# Nanobody mutations against a DUF3081 domain-containing protein

Target, a DUF3081 domain-containing protein: MKNEIDQRLVLDAYEKIHRHGEAKQGRHELDGIQAYTDHDGYTVFLEGHNVKMTLEFHNKYRLDYDSEREFDTFIRKLKQISKDYETPGLERK

Starting nanobody: EVQLVESGGGVVQPGGSLRLSCVASRITLSLYRNAWYRQTPGNQRDWLATILLVSITKYADSVKGRFTVSRDNAKNTVYLQMNSLRPEDTALYYCRDGDTGYWGQGTLVTVSS

The target site combines a helical stretch (Gln7 to His18), strand residues such as Thr37 and Val44, and loops bearing Asp40, Tyr42, His58 and Thr87. Numbering is sequential along each chain, without an antibody scheme. All structures and binding outcomes here come from a model, and none is measured.

Each mutant is built from and compared with the parent sequence, the best design so far. Its mutations carry forward only if predicted binding improves.

## p.Val54Leu + p.Ser55Gly + p.Gly98Lys

Q: The starting binder has no reliable pose, so Val54 and Ser55 (CDR2) and Gly98 (CDR3) have no assignable contacts. Is this mutant predicted to bind less well than the parent sequence?

A: Yes, less well. It also lacks a reliable pose, so contacts cannot explain why.

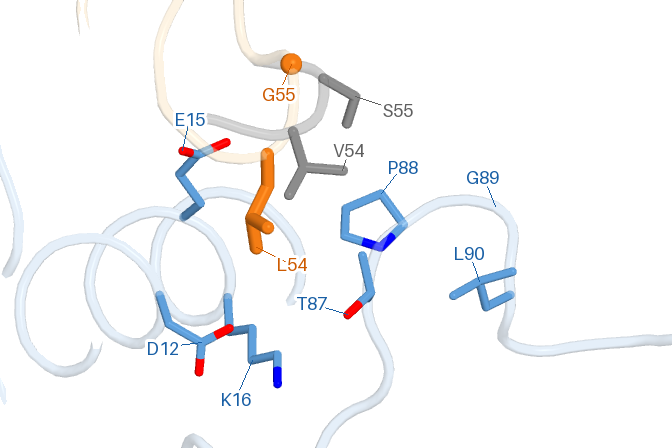
Binder p.Val54Leu + p.Ser55Gly, old side chains gray and new orange, with target residues including Asp12, Glu15 and Thr87 in blue. These views use one predicted model apiece and draw its polar contacts as dashes; some don't hold up in repeat predictions, and the text doesn't count them.

## p.Arg33Ala + p.Ser55Gly + p.Ile56Thr

Q: Binder Arg33 (CDR1), Ser55 and Ile56 (CDR2) have no defined partners. Is predicted binding better after all three shrink, or not?

A: It is worse. The binder's placement stays uncertain, as does the cause.

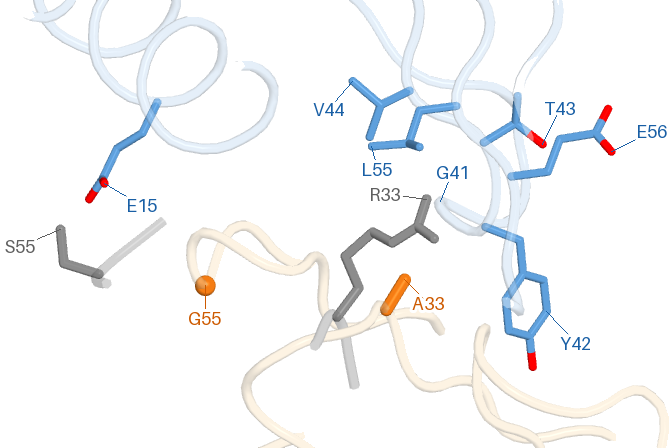
Binder p.Arg33Ala + p.Ser55Gly with target Glu15, Tyr42 and Val44.

## p.Leu31Asp + p.Arg33Val + p.Ile56Thr

Q: With no known contacts to go on, CDR1 gains an acid and loses a base, while CDR2 gains a hydroxyl. Would this be a stronger or a weaker candidate?

A: Weaker, the prediction suggests. No dependable interface emerges to explain it.

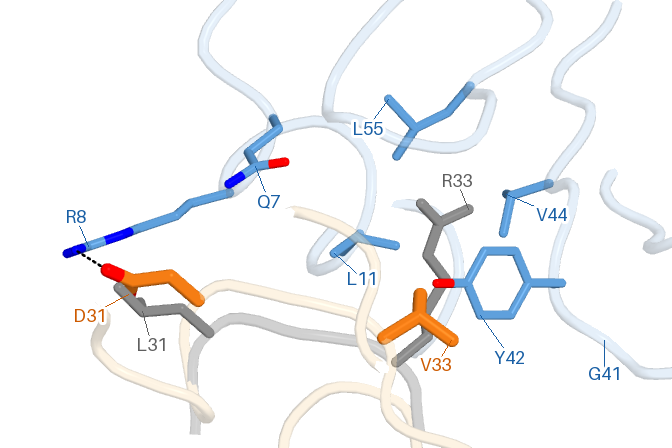
Binder p.Leu31Asp + p.Arg33Val with target Arg8, Leu11 and Val44.

## p.Val54Leu + p.Ile56Thr + p.Gly98Met

Q: Binder positions 54 and 98 gain hydrophobic bulk and 56 turns polar, none having established contacts. State how this alters the interaction.

A: The predicted interaction is enhanced, and this becomes the parent sequence. Leu54 rests against target Asp12, Glu15, Thr87 and Pro88, and Met98 against target Asp40 and Tyr42. The backbones of Leu54 and Thr56, plus the Thr56 hydroxyl, hydrogen-bond to target Glu15. Together, the mutations probably satisfy that carboxylate while adding packing from two loops.

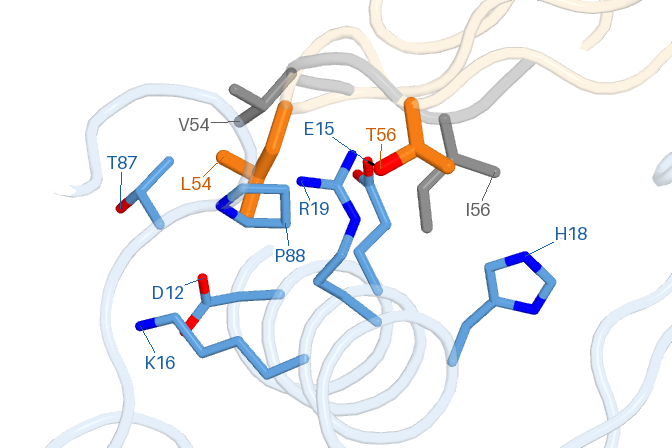
Binder p.Val54Leu + p.Ile56Thr with target Asp12, Glu15 and Thr87.

## p.Thr56Arg + p.Met98Gln + p.Thr100Leu

Q: Thr56 bonds to target Glu15, Met98 meets target Asp40 and Tyr42, and Thr100 (CDR3) grazes target Phe57 and His58. Determine whether the mutant retains, exceeds or falls short of the parent's predicted binding.

A: It falls far short, with no reliable pose. Losing threonine's hydroxyl and methionine's nonpolar packing may both contribute.

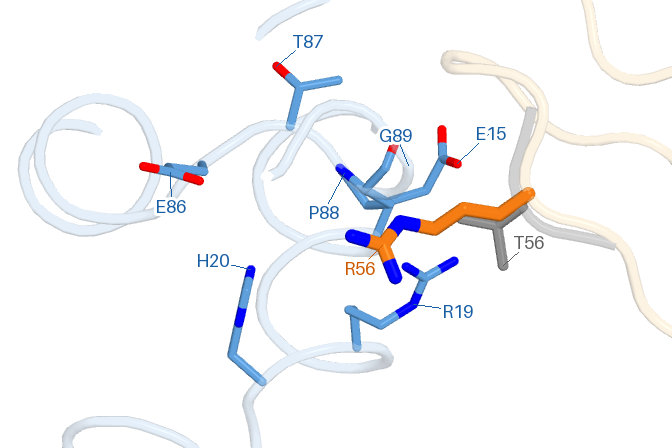
Binder p.Thr56Arg, overlaid on the parent's pose, with target Glu15, Arg19 and Glu86.

## p.Asp99Leu + p.Thr100Tyr + p.Gly101Thr

Q: In CDR3, Asp99 bonds backbone to backbone with target His58, Thr100 brushes target Phe57 and His58, and Gly101 skims target Tyr42. Is this mutant predicted to bind less well?

A: Yes, far less well, and its placement becomes uncertain. Added bulk might distort the loop and upset the backbone pairing.

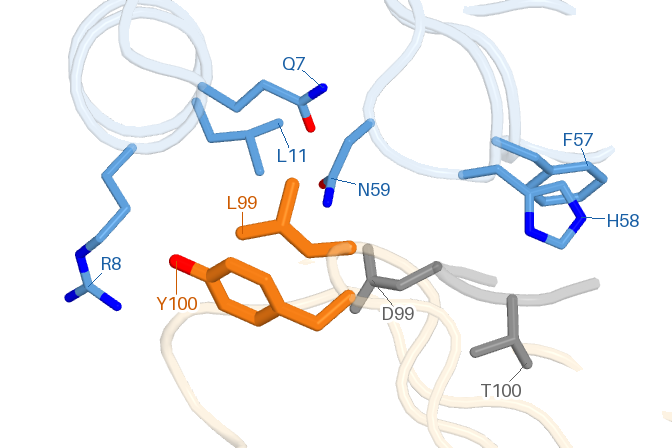
Binder p.Asp99Leu + p.Thr100Tyr with target Phe57, His58 and Asn59.

## p.Leu52Phe + p.Asp99Gln

Q: Leu52 (CDR2) lies against target Tyr14 and Glu15, and Asp99 pairs with the backbone of target His58. Is predicted binding better after these mutations, or not?

A: Better, yes, and both carry forward. Phe52 additionally reaches target Thr37. Gln99 keeps the backbone bond and adds hydrogen bonds to target Gln7 and Asn59. These gains apparently outweigh binder Tyr32 losing contact with target Gln7, Arg8 and Leu11.

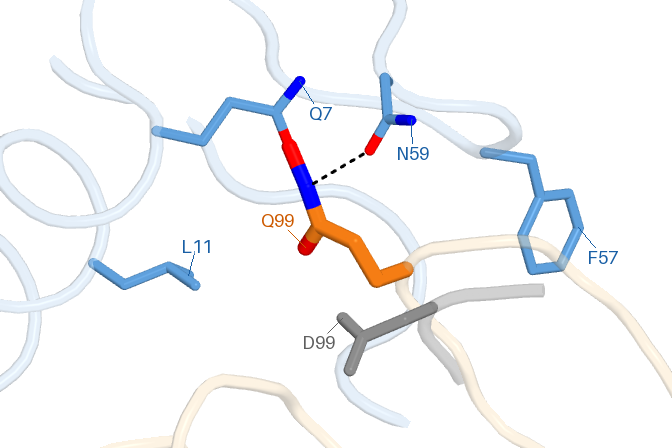
Binder p.Asp99Gln with target Gln7, Phe57 and Asn59.

## p.Phe52Tyr + p.Arg96Tyr

Q: Phe52 contacts target Tyr14, Glu15 and Thr37, while Arg96 (CDR3) has no consistent partner. Would two tyrosines make a stronger or a weaker candidate?

A: Much weaker, the model suggests, with no convincing pose. A hydroxyl may fit poorly at 52, or Arg96 may support the shape of CDR3.

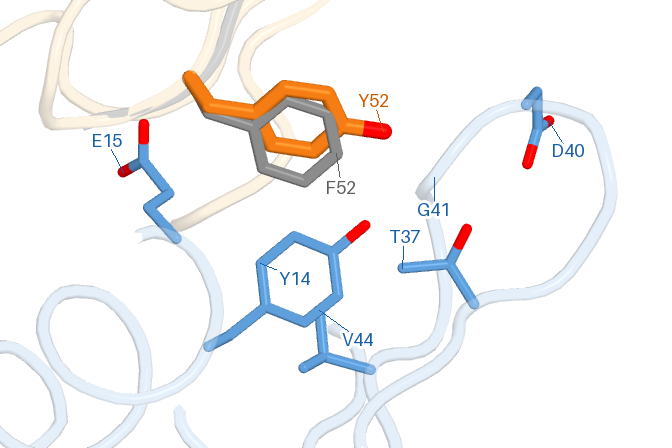
Binder p.Phe52Tyr, overlaid on the parent's pose, with target Tyr14, Glu15 and Thr37.

## p.Arg33Ala + p.Leu54Tyr + p.Gln99Glu

Q: Arg33 touches target Leu11 and Val44 and bonds to the target backbone at Gly41 and Tyr42. Leu54 contacts target Asp12, Glu15, Thr87 and Pro88; Gln99 bonds to target Gln7, His58 and Asn59. State how the mutations alter the interaction.

A: The predicted interaction is diminished. Tyr54 adds a hydrogen bond to target Asp12, but Ala33 loses steady contact and Glu99 makes none of glutamine's bonds. The pose shifts, and binder Tyr37 and Thr50 lose bonds to target Asp40 while binder Trp47 gains one. The losses probably dominate.

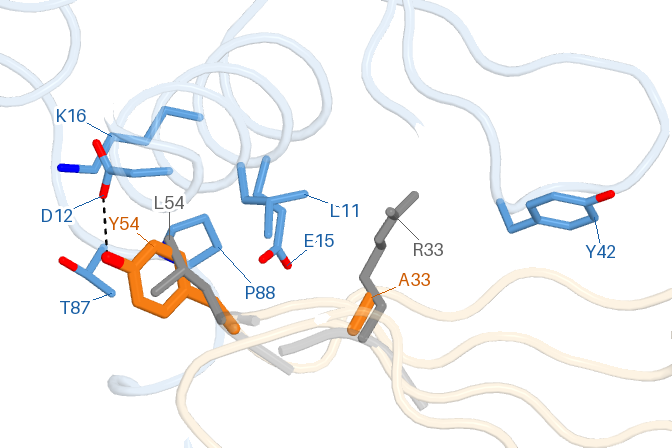
Binder p.Arg33Ala + p.Leu54Tyr with target Leu11, Asp12, Glu15 and Tyr42.

## p.Leu54Lys + p.Ser55His + p.Arg96Leu

Q: Leu54 sits between the target's helix and Thr87 loop, Ser55's backbone bonds to target Glu15, and Arg96 lacks a steady partner. Determine whether the mutant retains, exceeds or falls short of the parent's predicted binding.

A: It falls far short and cannot be placed confidently. Despite nearby target acids, lysine may replace leucine's packing poorly, though either other mutation could be responsible.

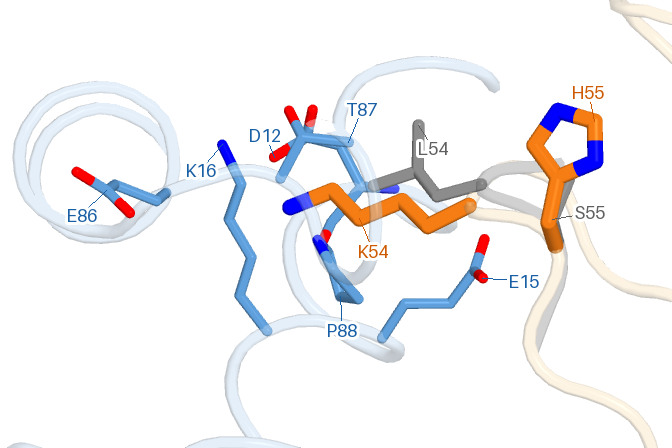
Binder p.Leu54Lys + p.Ser55His, overlaid on the parent's pose, with target Asp12, Glu15 and Lys16.

## p.Leu31Tyr + p.Leu53Val + p.Ser55Gly

Q: Leu31 leans on target Arg8, and Leu53 (CDR2) on target Arg8 and Leu11. The Leu53 and Ser55 backbones bond to target Glu15. Is this mutant predicted to bind less well?

A: Yes, less well. Tyr31 and Gly55 only graze their partners, and Val53 keeps the backbone bond but loses the packing. A looser fit along the target helix is the likely reason.

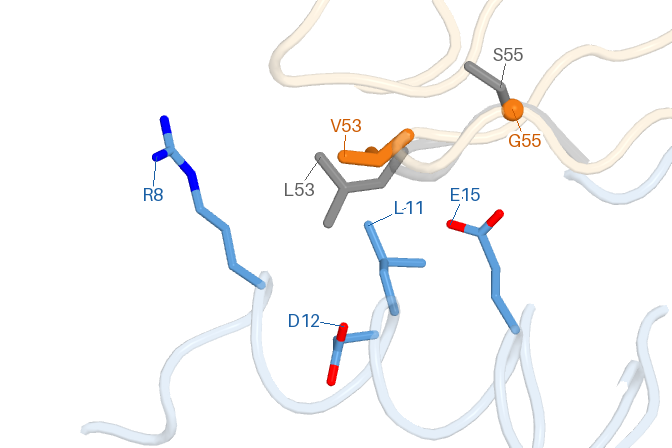
Binder p.Leu53Val + p.Ser55Gly with target Arg8, Leu11 and Glu15.

## p.Phe52Val + p.Leu53Lys + p.Ser55Val

Q: Phe52 covers target Tyr14, Glu15 and Thr37, Leu53 meets target Arg8, Leu11 and Glu15, and Ser55 bonds to that glutamate. Is predicted binding better after these mutations, or not?

A: It is worse, although Lys53 forms a salt bridge with target Asp12 and Val55 reaches target Pro88 and Gly89. Val52 touches only target Tyr14, and binder Leu54 loses most of its packing. The new contacts seemingly cannot compensate.

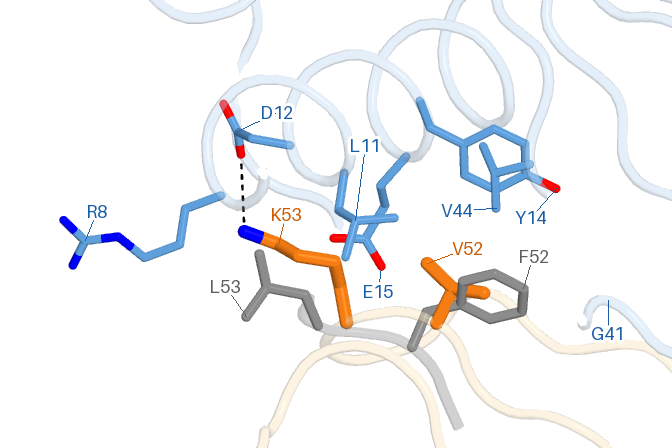
Binder p.Phe52Val + p.Leu53Lys with target Asp12, Tyr14 and Glu15.

## p.Phe52Asn + p.Gln99Ser

Q: Phe52 presses against target Tyr14, Glu15 and Thr37; Gln99 bonds to target Gln7, His58 and Asn59. Would smaller, polar replacements make a stronger or a weaker candidate?

A: Far weaker, by prediction, with no trustworthy pose. Asparagine lacks the ring's nonpolar surface, and serine may be too short for glutamine's side-chain bonds.

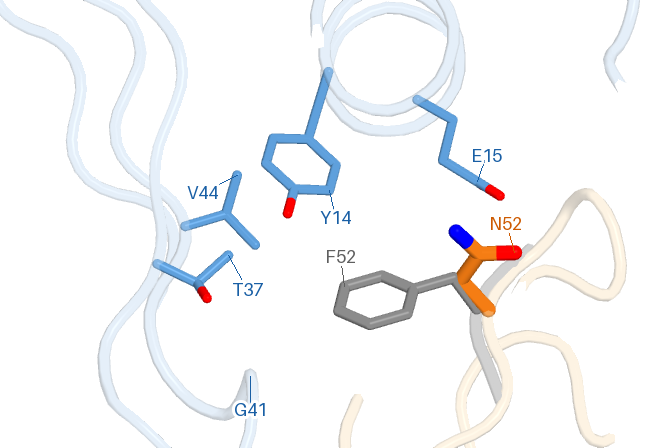
Binder p.Phe52Asn, overlaid on the parent's pose, with target Tyr14, Thr37 and Val44.

## p.Phe52Leu + p.Leu54Val

Q: Phe52 and Leu54 both contact target Glu15, extending to target Thr37 and Pro88 respectively. State how restoring the starting residues alters the interaction.

A: The predicted interaction is greatly diminished, and the pose becomes unreliable. An earlier parent docks with Leu52, so shortening Leu54 is the likelier cause, though it is not tested alone.

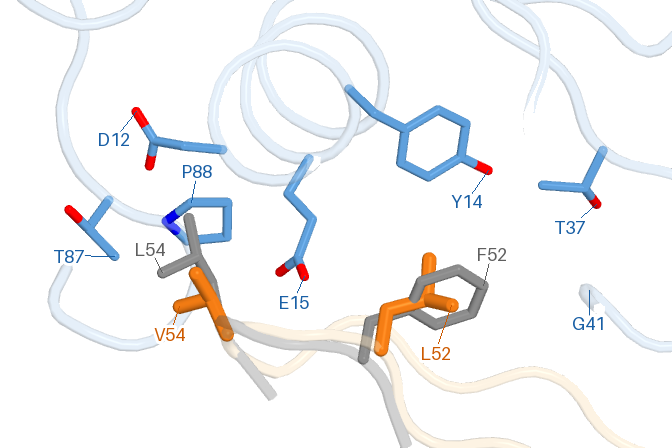
Binder p.Phe52Leu + p.Leu54Val with target Tyr14, Glu15 and Thr87.

## p.Arg33Lys + p.Phe52Pro + p.Gln99Asn

Q: Arg33 bonds to target Gly41 and Tyr42, Phe52 adjoins target Tyr14, Glu15 and Thr37, and Gln99 bonds to target Gln7, His58 and Asn59. Determine whether the mutant retains, exceeds or falls short of the parent's predicted binding.

A: It falls far short, leaving no dependable contacts to inspect. Proline removes the aromatic ring and may bend CDR2, but the three effects cannot be separated.

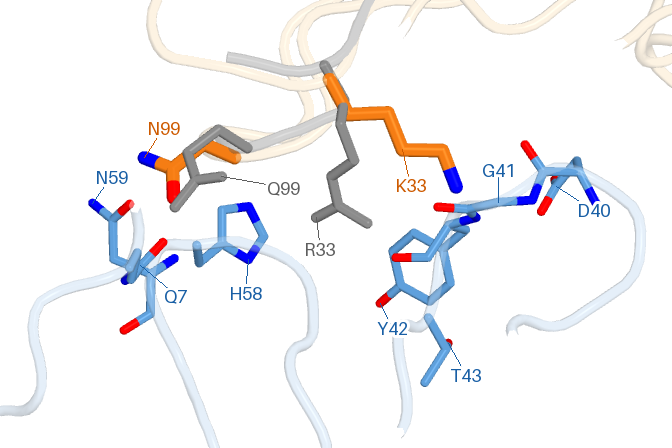
Binder p.Arg33Lys + p.Gln99Asn, overlaid on the parent's pose, with target Gln7, Tyr42 and Asn59.

## p.Arg33Tyr + p.Ser55Ile + p.Lys58Gln

Q: Arg33 contacts target Leu11, Gly41, Tyr42 and Val44, and Ser55 bonds to target Glu15. Lys58 (CDR2) bonds to target Thr37 and the backbone of target Asp38 and His39. Is this mutant predicted to bind less well?

A: Yes, less well. Tyr33 keeps most partners and Ile55 adds target Pro88 and Gly89, but Gln58 bonds only to target Tyr14 and Thr37. Binder Tyr37, Trp47 and Thr50 lose contacts at target His39 and Asp40, suggesting a poorer hold on that loop.

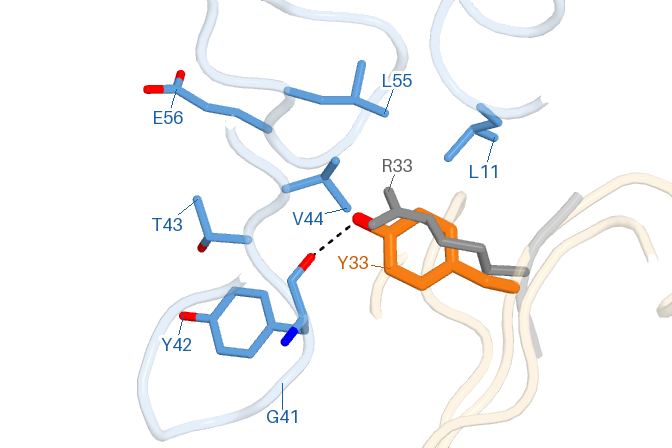
Binder p.Arg33Tyr with target Leu11, Tyr42 and Val44.

## p.Thr28Asp + p.Arg33Val + p.Leu53Pro

Q: Thr28 (CDR1) has no steady partner, Arg33 engages target Leu11, Gly41, Tyr42 and Val44, and Leu53 meets target Arg8, Leu11 and Glu15. Would this be a stronger or a weaker candidate?

A: Stronger, the model suggests, and it becomes the parent sequence. Val33 and Pro53 touch only target Leu11. Binder Thr56 gains target His18, while Phe52 loses target Thr37 and Gln99 its bond to target Gln7. Contacts alone do not explain the improvement; proline may stiffen CDR2 in a useful shape.

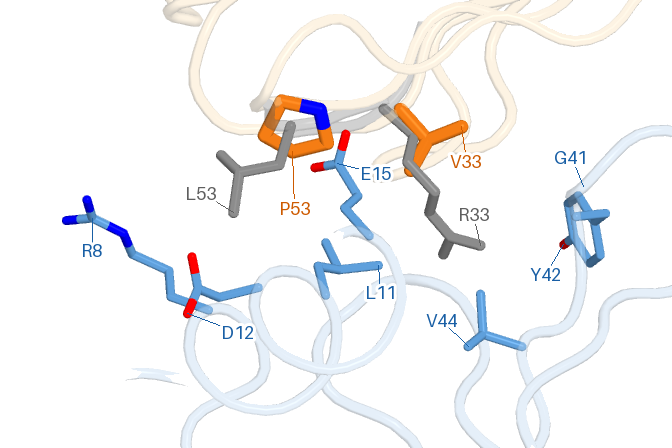
Binder p.Arg33Val + p.Leu53Pro with target Leu11, Glu15 and Val44.

## p.Leu31Asp + p.Asn34Met + p.Ser55Gly

Q: Leu31 now only brushes target Arg8, Asn34 (CDR1) makes no consistent target contact, and Ser55's backbone bonds to target Glu15. State how the mutations alter the interaction.

A: The predicted interaction is enhanced, and all three are kept. Asp31 settles against target Arg8, plausibly helped by opposite charges. Gly55 preserves the backbone bond, and Met34 has no steady target partner. Asp31 and Gly55 also occur in poorer mutants, so their value may depend on the surrounding sequence.

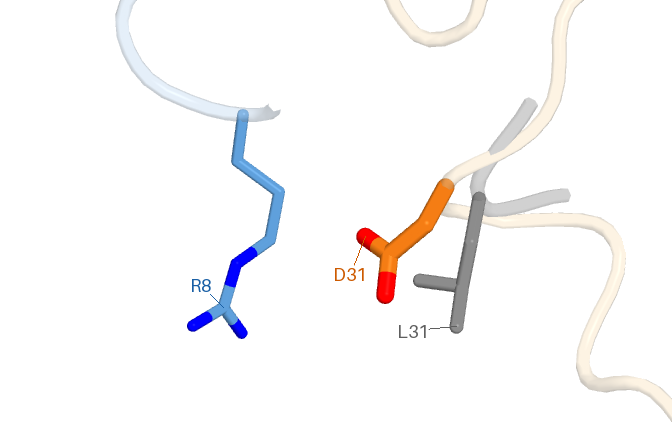
Binder p.Leu31Asp with target Arg8.

## What the target wants from a binder

That last mutant is the best design overall, predicted to bind far better than the start, with a moderately confident interface.

Its sequence: EVQLVESGGGVVQPGGSLRLSCVASRIDLSDYVMAWYRQTPGNQRDWLATIFPLGTTKYADSVKGRFTVSRDNAKNTVYLQMNSLRPEDTALYYCRDMQTGYWGQGTLVTVSS

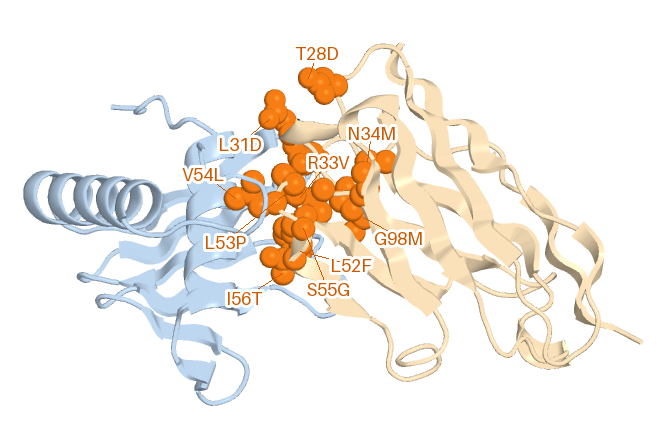
The whole final complex, target pale blue and binder pale orange, with side chains that differ from the start as orange spheres.

The predictions favor a CDR2 fitted around target Glu15, with hydrogen bonds from the binder backbone at 54 to 56 and from Thr56's hydroxyl. Sizeable nonpolar side chains flank these bonds: Phe52 against target Leu11, Tyr14 and Val44, and Leu54 against target Asp12, Thr87 and Leu90. In CDR1, acidic Asp31 meets target Arg8 and compact Val33 meets target Leu11.

They also favor holding the target's Thr37 to Tyr42 stretch, through hydrogen bonds from binder Tyr37, Thr50 and Lys58 and packing from binder Trp47, Arg96 and Met98. Binder Gln99 adds a backbone bond to target His58.

The models argue against small or polar residues at binder position 52, valine or lysine at 54, arginine at 56, and added bulk across 99 to 101. Because every mutant combines mutations, these preferences remain inferences, and extra contacts alone do not guarantee better predicted binding.